Client: What surface does the binder cover on this Rieske (2Fe-2S) protein from Hyphomicrobiaceae?

Consultant: Mostly loops, plus short stretches of strand. The minibinder meets them with a strand, a helix and its own loops.

Client: The target sequence is: MADSKELHAGALEALPIGAVKTFTSGRREIGVLRLKDGSVHAFRNHCPHKGAPMCAGKLTGTMLPSAPGTLEYGLDGLVLRCPWHGYEFDVRTGRRPFTDSAMSMRVYPVAIRDGEVYVDLSPRKSSNGAKS

The starting binder is: GNNPIIINIIFREPGSKQIVKEITVVLPKSELKEALEIVKEQKKDLLKRFPGYSEKDITVEVL

Predicted complex (target, then binder):
């Protein structure tokens, strides 16, 4: 068993833009996706609310804060919506947009080395680790 | 048996009635109280994000 918790998520070129690929590492399921800007993001396939499979969620945008008559859509392709209860999470940070809620989706650092994607599953230094 | 509770929260523009946002909540029937609390939280978040709207602009449907 390796001392580090690193997931090899395959070749970068194997990640189509906007598609979520799911990987298993031990008892954790990890979603990996590539955004329109080419960046790669990784998240736990586990909604922080009640454990919904976030990989089954929709990756869209959301309506921005606005008054009547001034509707504005934004964050296109950046917001992952929980398939069970509709909670929204920014895939880059794991945080919910435009709310005071501290509820967040676990996200993991990603490194690209020699065209291959690696996900750092090590415990975060300042927060709870992965839930089981 | 195990049919889920499916709730749609539909948020509309007061004049045009255009749908601004639609949220689907899915829970087991055994969790009705949880479903009601989630609906409360989602409505509160909607009204905070969209100033100048009110609860009358939000429709809650149980499917």
């Amino acid at each position: 068993m390796a001392d580090s918790k690193e997931l090899h998520a395959g070749a970068l070129e194997a990640l189509p833009i906007g598609a979520v690929k799911t990987f298993t590492s031990g008892r954790r399921e990890i979603g990996v996706l590539r955004l329109k800007d080419g960046s790669v993001h990784a998240f736990r396939n586990h909604c922080p609310h009640k454990g919904a499979p976030m990989c089954a969620g929709k990756l869209t945008g959301t309506m921005l804060p606005s008054a009547p008559g001034t509707l504005e859509y934004g964050l296109d392709g950046l917001v992952l919506r929980c398939p069970w209860h509709g909670y929204e999470f920014d895939v880059r940070t794991g945080r919910r947009p435009f709310t005071d809620s501290a509820m967040s989706m676990r996200v993991y650092p990603v490194a690209i080395r020699d065209g291959e994607v690696y996900v750092d599953l090590s415990p975060r230094k300042s927060s709870n680790g992965a839930k089981s | 048996g195990n049919n889920p509770i499916i709730i749609n929260i539909i948020f509309r523009e007061p004049g045009s009635k255009q749908i601004v946002k639609e949220i689907t909540v899915v829970l087991p029937k055994s969790e009705l109280k949880e479903a009601l609390e989630i609906v409360k939280e989602q409505k509160k978040d909607l009204l905070k994000r969209f100033p100048g709207y009110s609860e009358k602009d939000i429709t809650v449907e149980v499917l």

How should I read your answers?

Consultant: Every structure and outcome here is computed, and none rests on a binding measurement. Each round is compared with the reference, the best design so far.

Client: Take L27M. The binder's L27, in its second strand, rests against the target's H85.

Consultant: Predicted binding is about the same, so the reference stands. Methionine also leans on H85, apparently doing leucine's job.

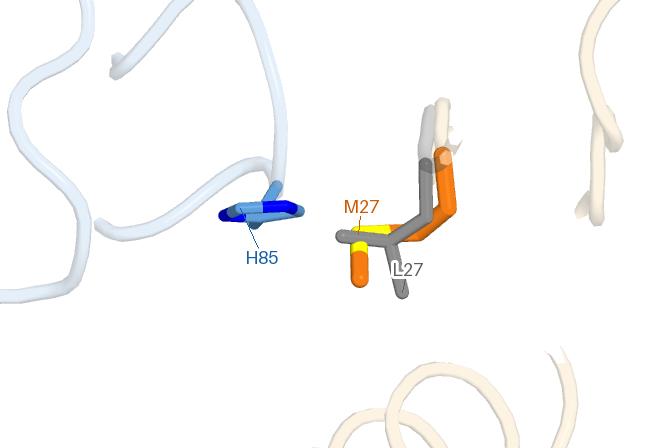
L27M beside the target's H85, with the old side chain gray, the new one orange and target residues blue. The close-ups each come from a single predicted structure, whose polar contacts are dashed; the discussion ignores those that don't recur across predictions.

Client: What about V25H? V25, on the same strand, also touches H85.

Consultant: That is a predicted loss, with no reliable placement of the binder. A larger, polar ring may fit poorly beside the backbone hydrogen bond joining the binder's V26 to the target's W84.

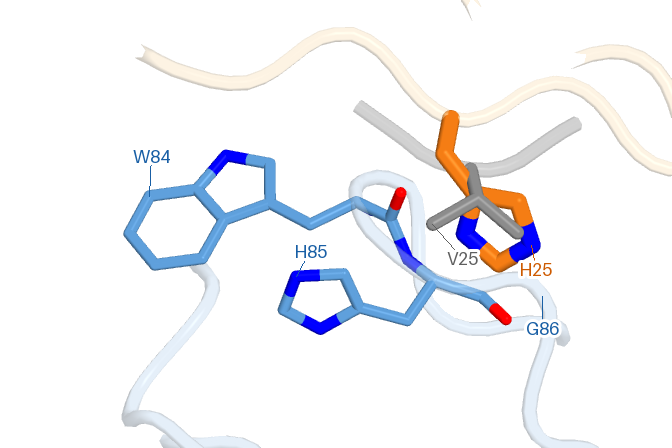
V25H laid onto the reference pose, near the target's W84, H85 and G86.

Client: And I38S? I38, in the binder's helix, lies against the target's H49 and H85.

Consultant: It is computed to be unfavorable, and the pose becomes uncertain. Serine is probably too small and polar to cover those rings.

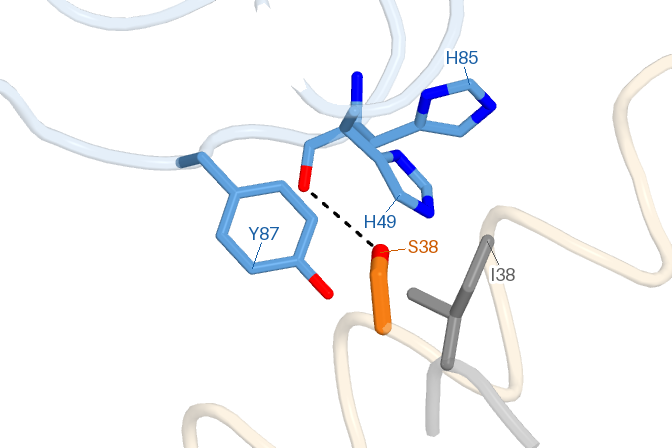
I38S with the target's H49, H85 and Y87.

Client: How does L27V fare, at the leucine touching H85?

Consultant: Predicted binding is weaker, with no dependable pose. Valine branches right beside the backbone, unlike leucine or methionine, so shape may be the trouble.

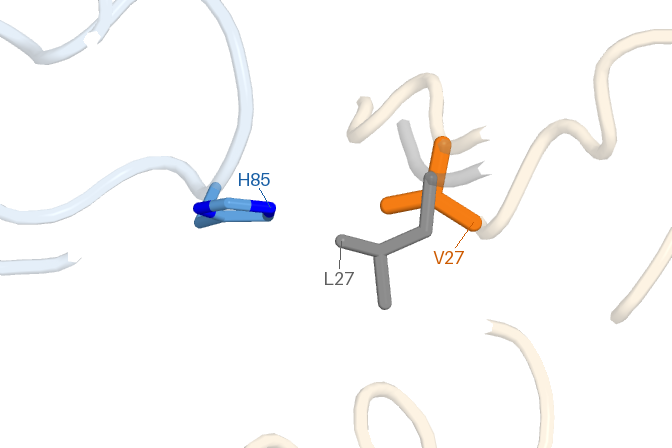
L27V laid onto the reference pose, beside the target's H85.

Client: Consider Q42F. The helix residue Q42 hydrogen-bonds to the target's backbone at H85.

Consultant: A predicted loss results, and the binder's position is unclear. Phenylalanine's side chain cannot make that bond, a likely cause.

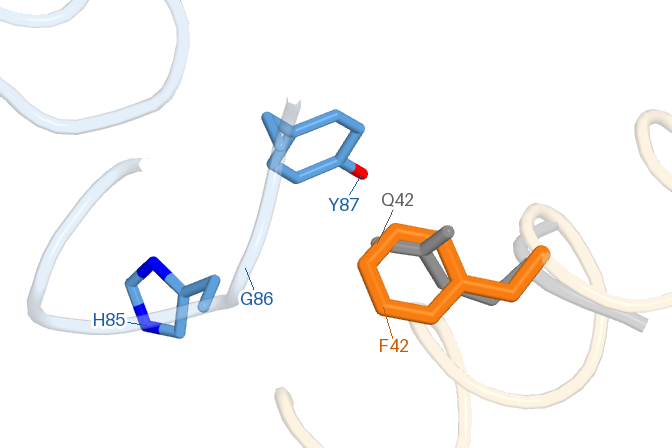
Q42F with the target's H85, G86 and Y87.

Client: What does E13Q do? E13, in a binder loop, hydrogen-bonds to the target's backbone at G69.

Consultant: Predicted binding is stronger, and this becomes the reference. Q13 bonds to the target's T70 backbone and touches G69 and L71. The binder's Q18 and F50 gain contacts along that loop, though its E41 loses a salt bridge to the target's R96. A neutral amide, able to donate hydrogen bonds, may suit this backbone better than an acid.

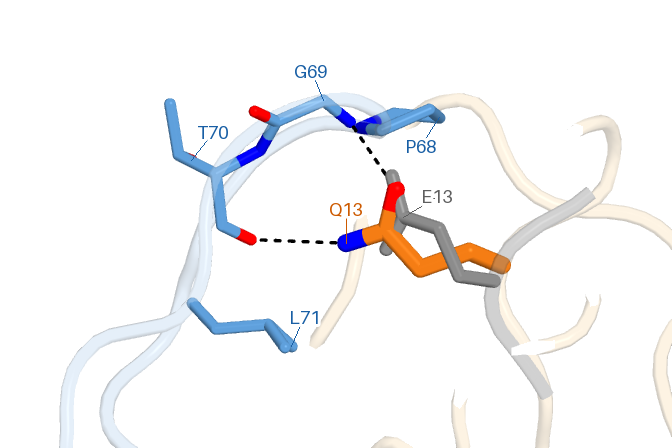
E13Q with the target's P68, G69, T70 and L71.

Client: Suppose we try Q42M/P51F. Q42 bonds to the H85 backbone and touches the target's Y87, while the binder's loop residue P51 only grazes the target's S66, A67 and P68.

Consultant: The predicted loss is large, leaving no trustworthy pose. Methionine gives up the hydrogen bond, and replacing proline may loosen the loop, but their effects cannot be separated.

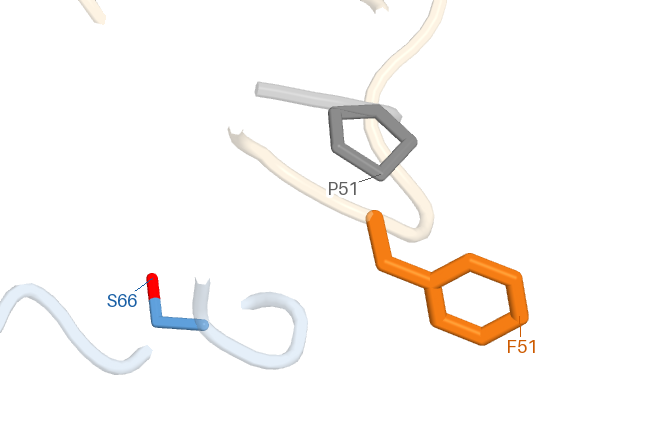
P51F near the target's S66.

Client: And Q42I alone, replacing those same contacts with H85 and Y87?

Consultant: Predicted binding is much weaker, and the pose is doubtful. This again suggests that a nonpolar side chain cannot replace the bond to the backbone.

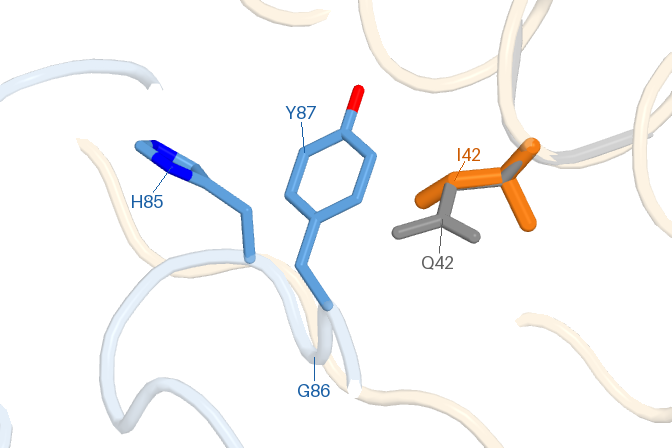
Q42I with the target's H85, G86 and Y87.

Client: What happens with L27K, where leucine meets H85?

Consultant: It is computed to be strongly unfavorable, without a convincing placement. A charge may be costly in this partly covered spot.

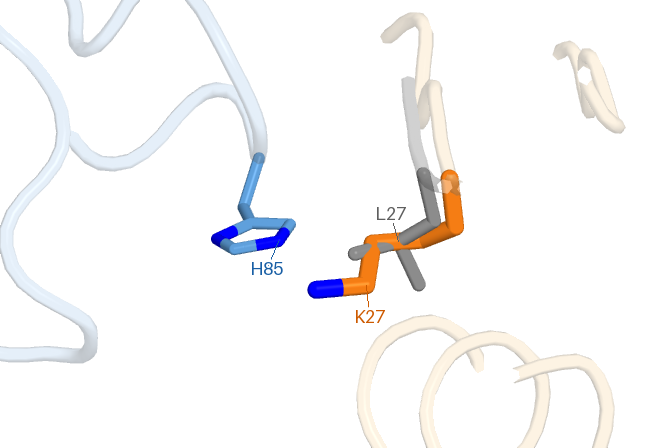
L27K beside the target's H85.

Client: How about K21Q? The binder's strand residue K21 forms a salt bridge with the target's E88.

Consultant: Predicted binding holds roughly steady, so we keep lysine. Glutamine hydrogen-bonds to the target's T62 and E88, while the binder's E22 and I23 reach the target's R81 and G86, respectively. These contacts may offset the lost bridge.

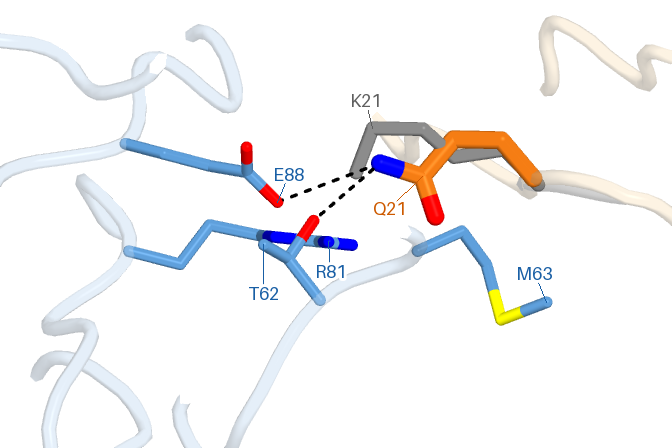
K21Q with the target's T62, M63, R81 and E88.

Client: Take Y53R. The binder's loop residue Y53 lies on the target's A67 and P68.

Consultant: This brings a predicted gain and joins E13Q in the reference. Arginine still touches P68 and adds hydrogen bonds to the S66 and A67 backbone, although the binder's Q13 loses touch with L71. Its long, donor-rich side chain seems suited to exposed carbonyls.

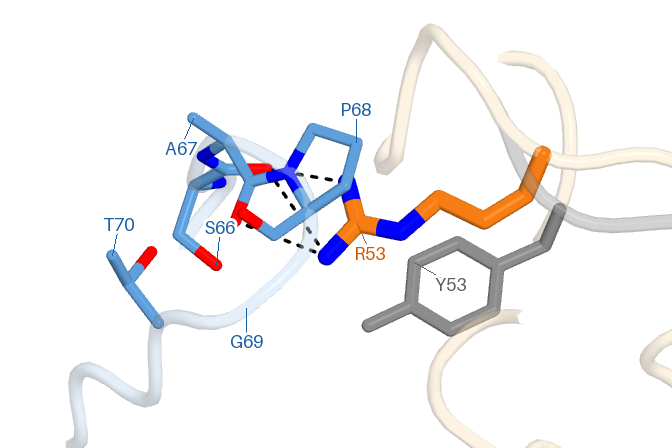
Y53R with the target's loop from S66 to T70.

Client: What about Q18R/R49K? The binder's loop residue Q18 touches L71. Its helix residue R49 bonds to the target's T62 and the M63 and P97 backbone, touches P65 and F98, and forms a salt bridge with E88.

Consultant: Predicted binding is far weaker, with no settled pose. Lysine keeps the charge but probably cannot reproduce arginine's network. Q18R could also be responsible.

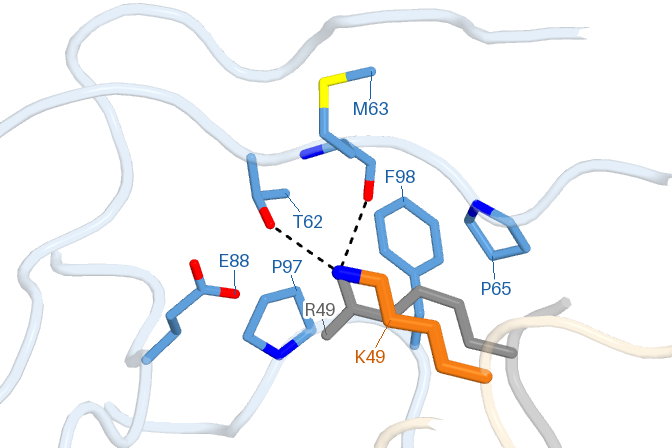
R49K with the target's T62, M63, P65, E88, P97 and F98.

Client: And R53M? R53 bonds to the S66 and A67 backbone and rests on P68.

Consultant: That gives a large predicted loss and an unreliable pose. Methionine offers neither arginine's hydrogen bonds nor tyrosine's broad ring, which may explain it.

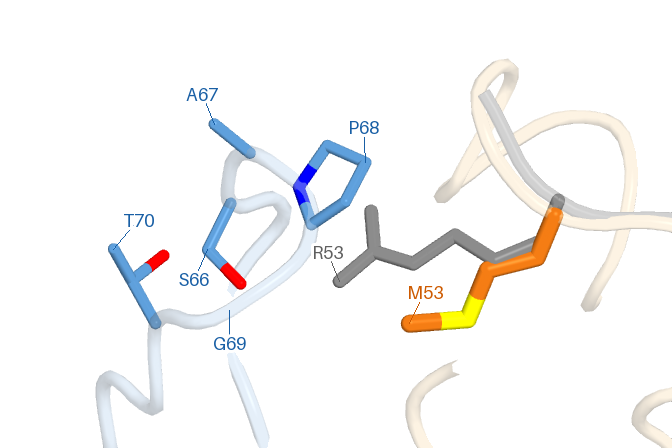
R53M laid onto the reference pose, along the target's S66 to T70.

Client: How does L27A come out, again at the leucine against H85?

Consultant: It is computed to be favorable and is carried forward. Alanine hardly reaches H85; elsewhere, the binder's Q42 regains contact with Y87 and its R49 loses contact with P65. The contacts do not clearly explain the gain. Perhaps this spot needs no bulk, yet dislikes charge and branching near the backbone.

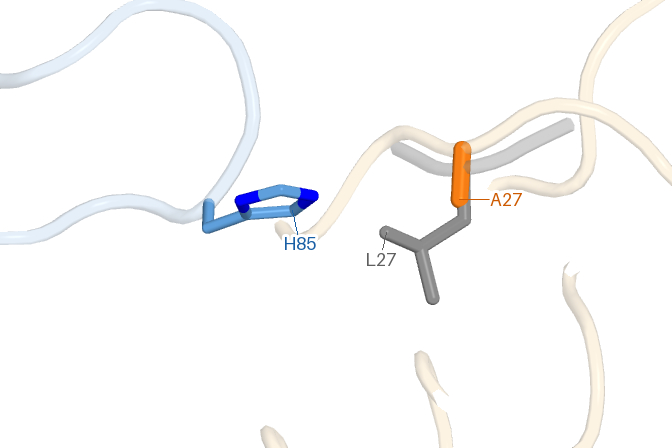
L27A beside the target's H85.

Client: Consider Q13R. Q13 touches G69 and bonds to the G69 and T70 backbone.

Consultant: Predicted binding is much weaker. Arginine lies against L71, without those hydrogen bonds. The binder's P14, Q18 and F50 lose contacts, while its V20 and R49 gain some. Arginine may be too long to bond where glutamine does.

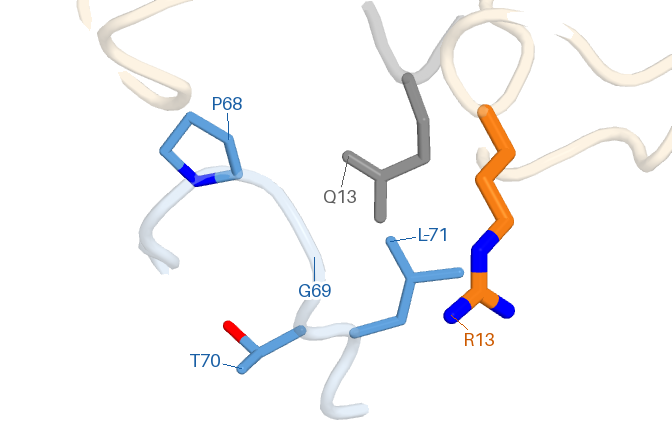
Q13R with the target's P68, G69, T70 and L71.

Client: What of D45N/R53K? The binder's helix residue D45 has a salt bridge with R96, and R53 holds the backbone at S66 and A67 while touching P68.

Consultant: The pair is computed to be very unfavorable, and the placement is uncertain. Asparagine removes a charge and lysine has fewer hydrogen-bonding options than arginine, so either could matter.

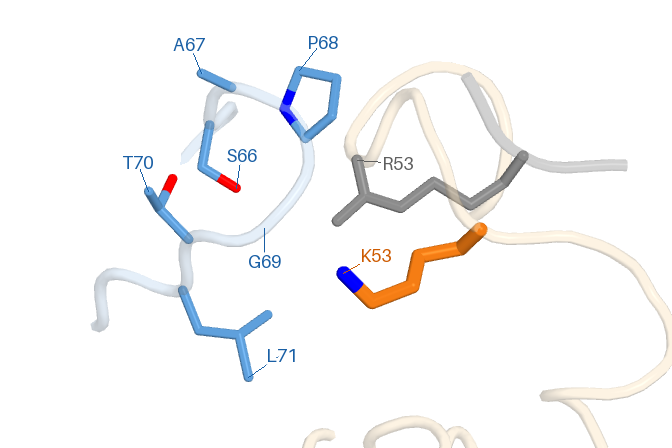
R53K with the target's loop from S66 to L71.

Client: And D45I, at that same partner of R96?

Consultant: Predicted binding is essentially unchanged, and the reference keeps aspartate. Isoleucine settles against Y87, and the binder's R49 regains P65. Nonpolar contact seems able to stand in for this salt bridge.

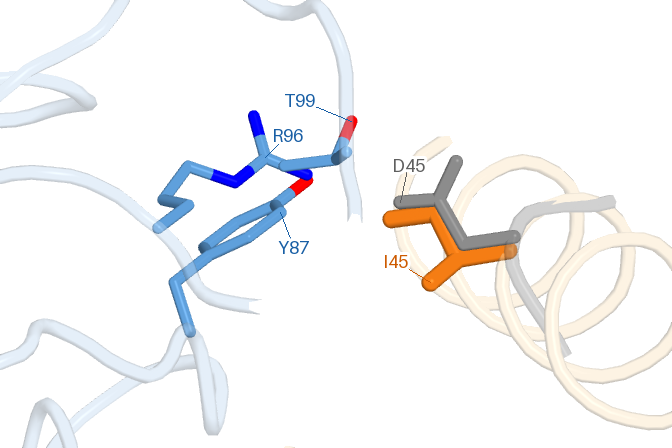
D45I with the target's Y87, R96 and T99.

Client: What does F11L/Q42R do? F11, in the binder's first strand, has no lasting target contact. Q42 bonds to the H85 backbone and touches Y87.

Consultant: Together they give a predicted gain and become the reference. L11 also makes no lasting contact. R42 keeps glutamine's contacts and adds a bond to the G86 backbone, despite the like charge of the target's R96 nearby. The binder's Q13 gains P68, its K21 trades T62 for M63, and its F50 loses L64. The added bond is a plausible reason, but neither change is tested alone.

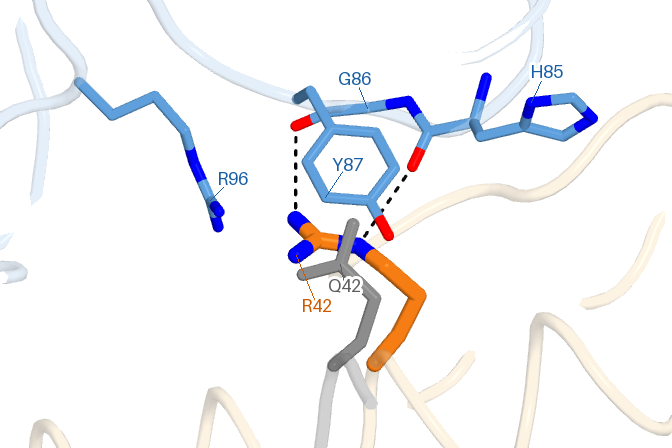
Q42R with the target's H85, G86, Y87 and R96.

Client: Which design is best overall?

Consultant: The one carrying F11L/E13Q/L27A/Q42R/Y53R. Its predicted binding is far stronger than the starting binder's, and its interface is modelled with confidence.

Its sequence is: GNNPIIINIILRQPGSKQIVKEITVVAPKSELKEALEIVKERKKDLLKRFPGRSEKDITVEVL

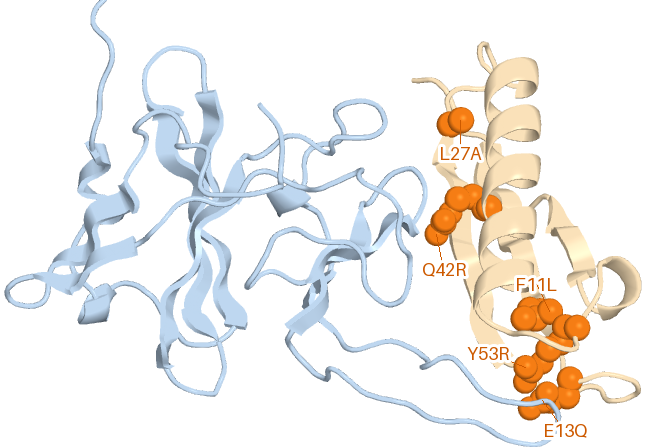
The final complex, with the target pale blue, the binder pale orange and side chains that differ from the start as orange spheres.

Client: So what does this target want from a binder?

Consultant: The predictions favor side chains that hydrogen-bond to its exposed backbone: glutamine at binder position 13 for G69 and T70, arginine at 53 for S66 and A67, and glutamine or arginine at 42 for H85. They also favor keeping the binder's R49 by the target's T62, M63 and E88, though it is only changed in a pair.

Around the target's H85, they favor the binder's nonpolar V25 and I38, flanking its V26 backbone bond to W84, with a small alanine at 27. Binder positions 21 and 45 are more forgiving, accepting glutamine and isoleucine respectively.

They disfavor histidine at 25, serine at 38, valine or lysine at 27, nonpolar side chains at 42, methionine at 53 and arginine at 13.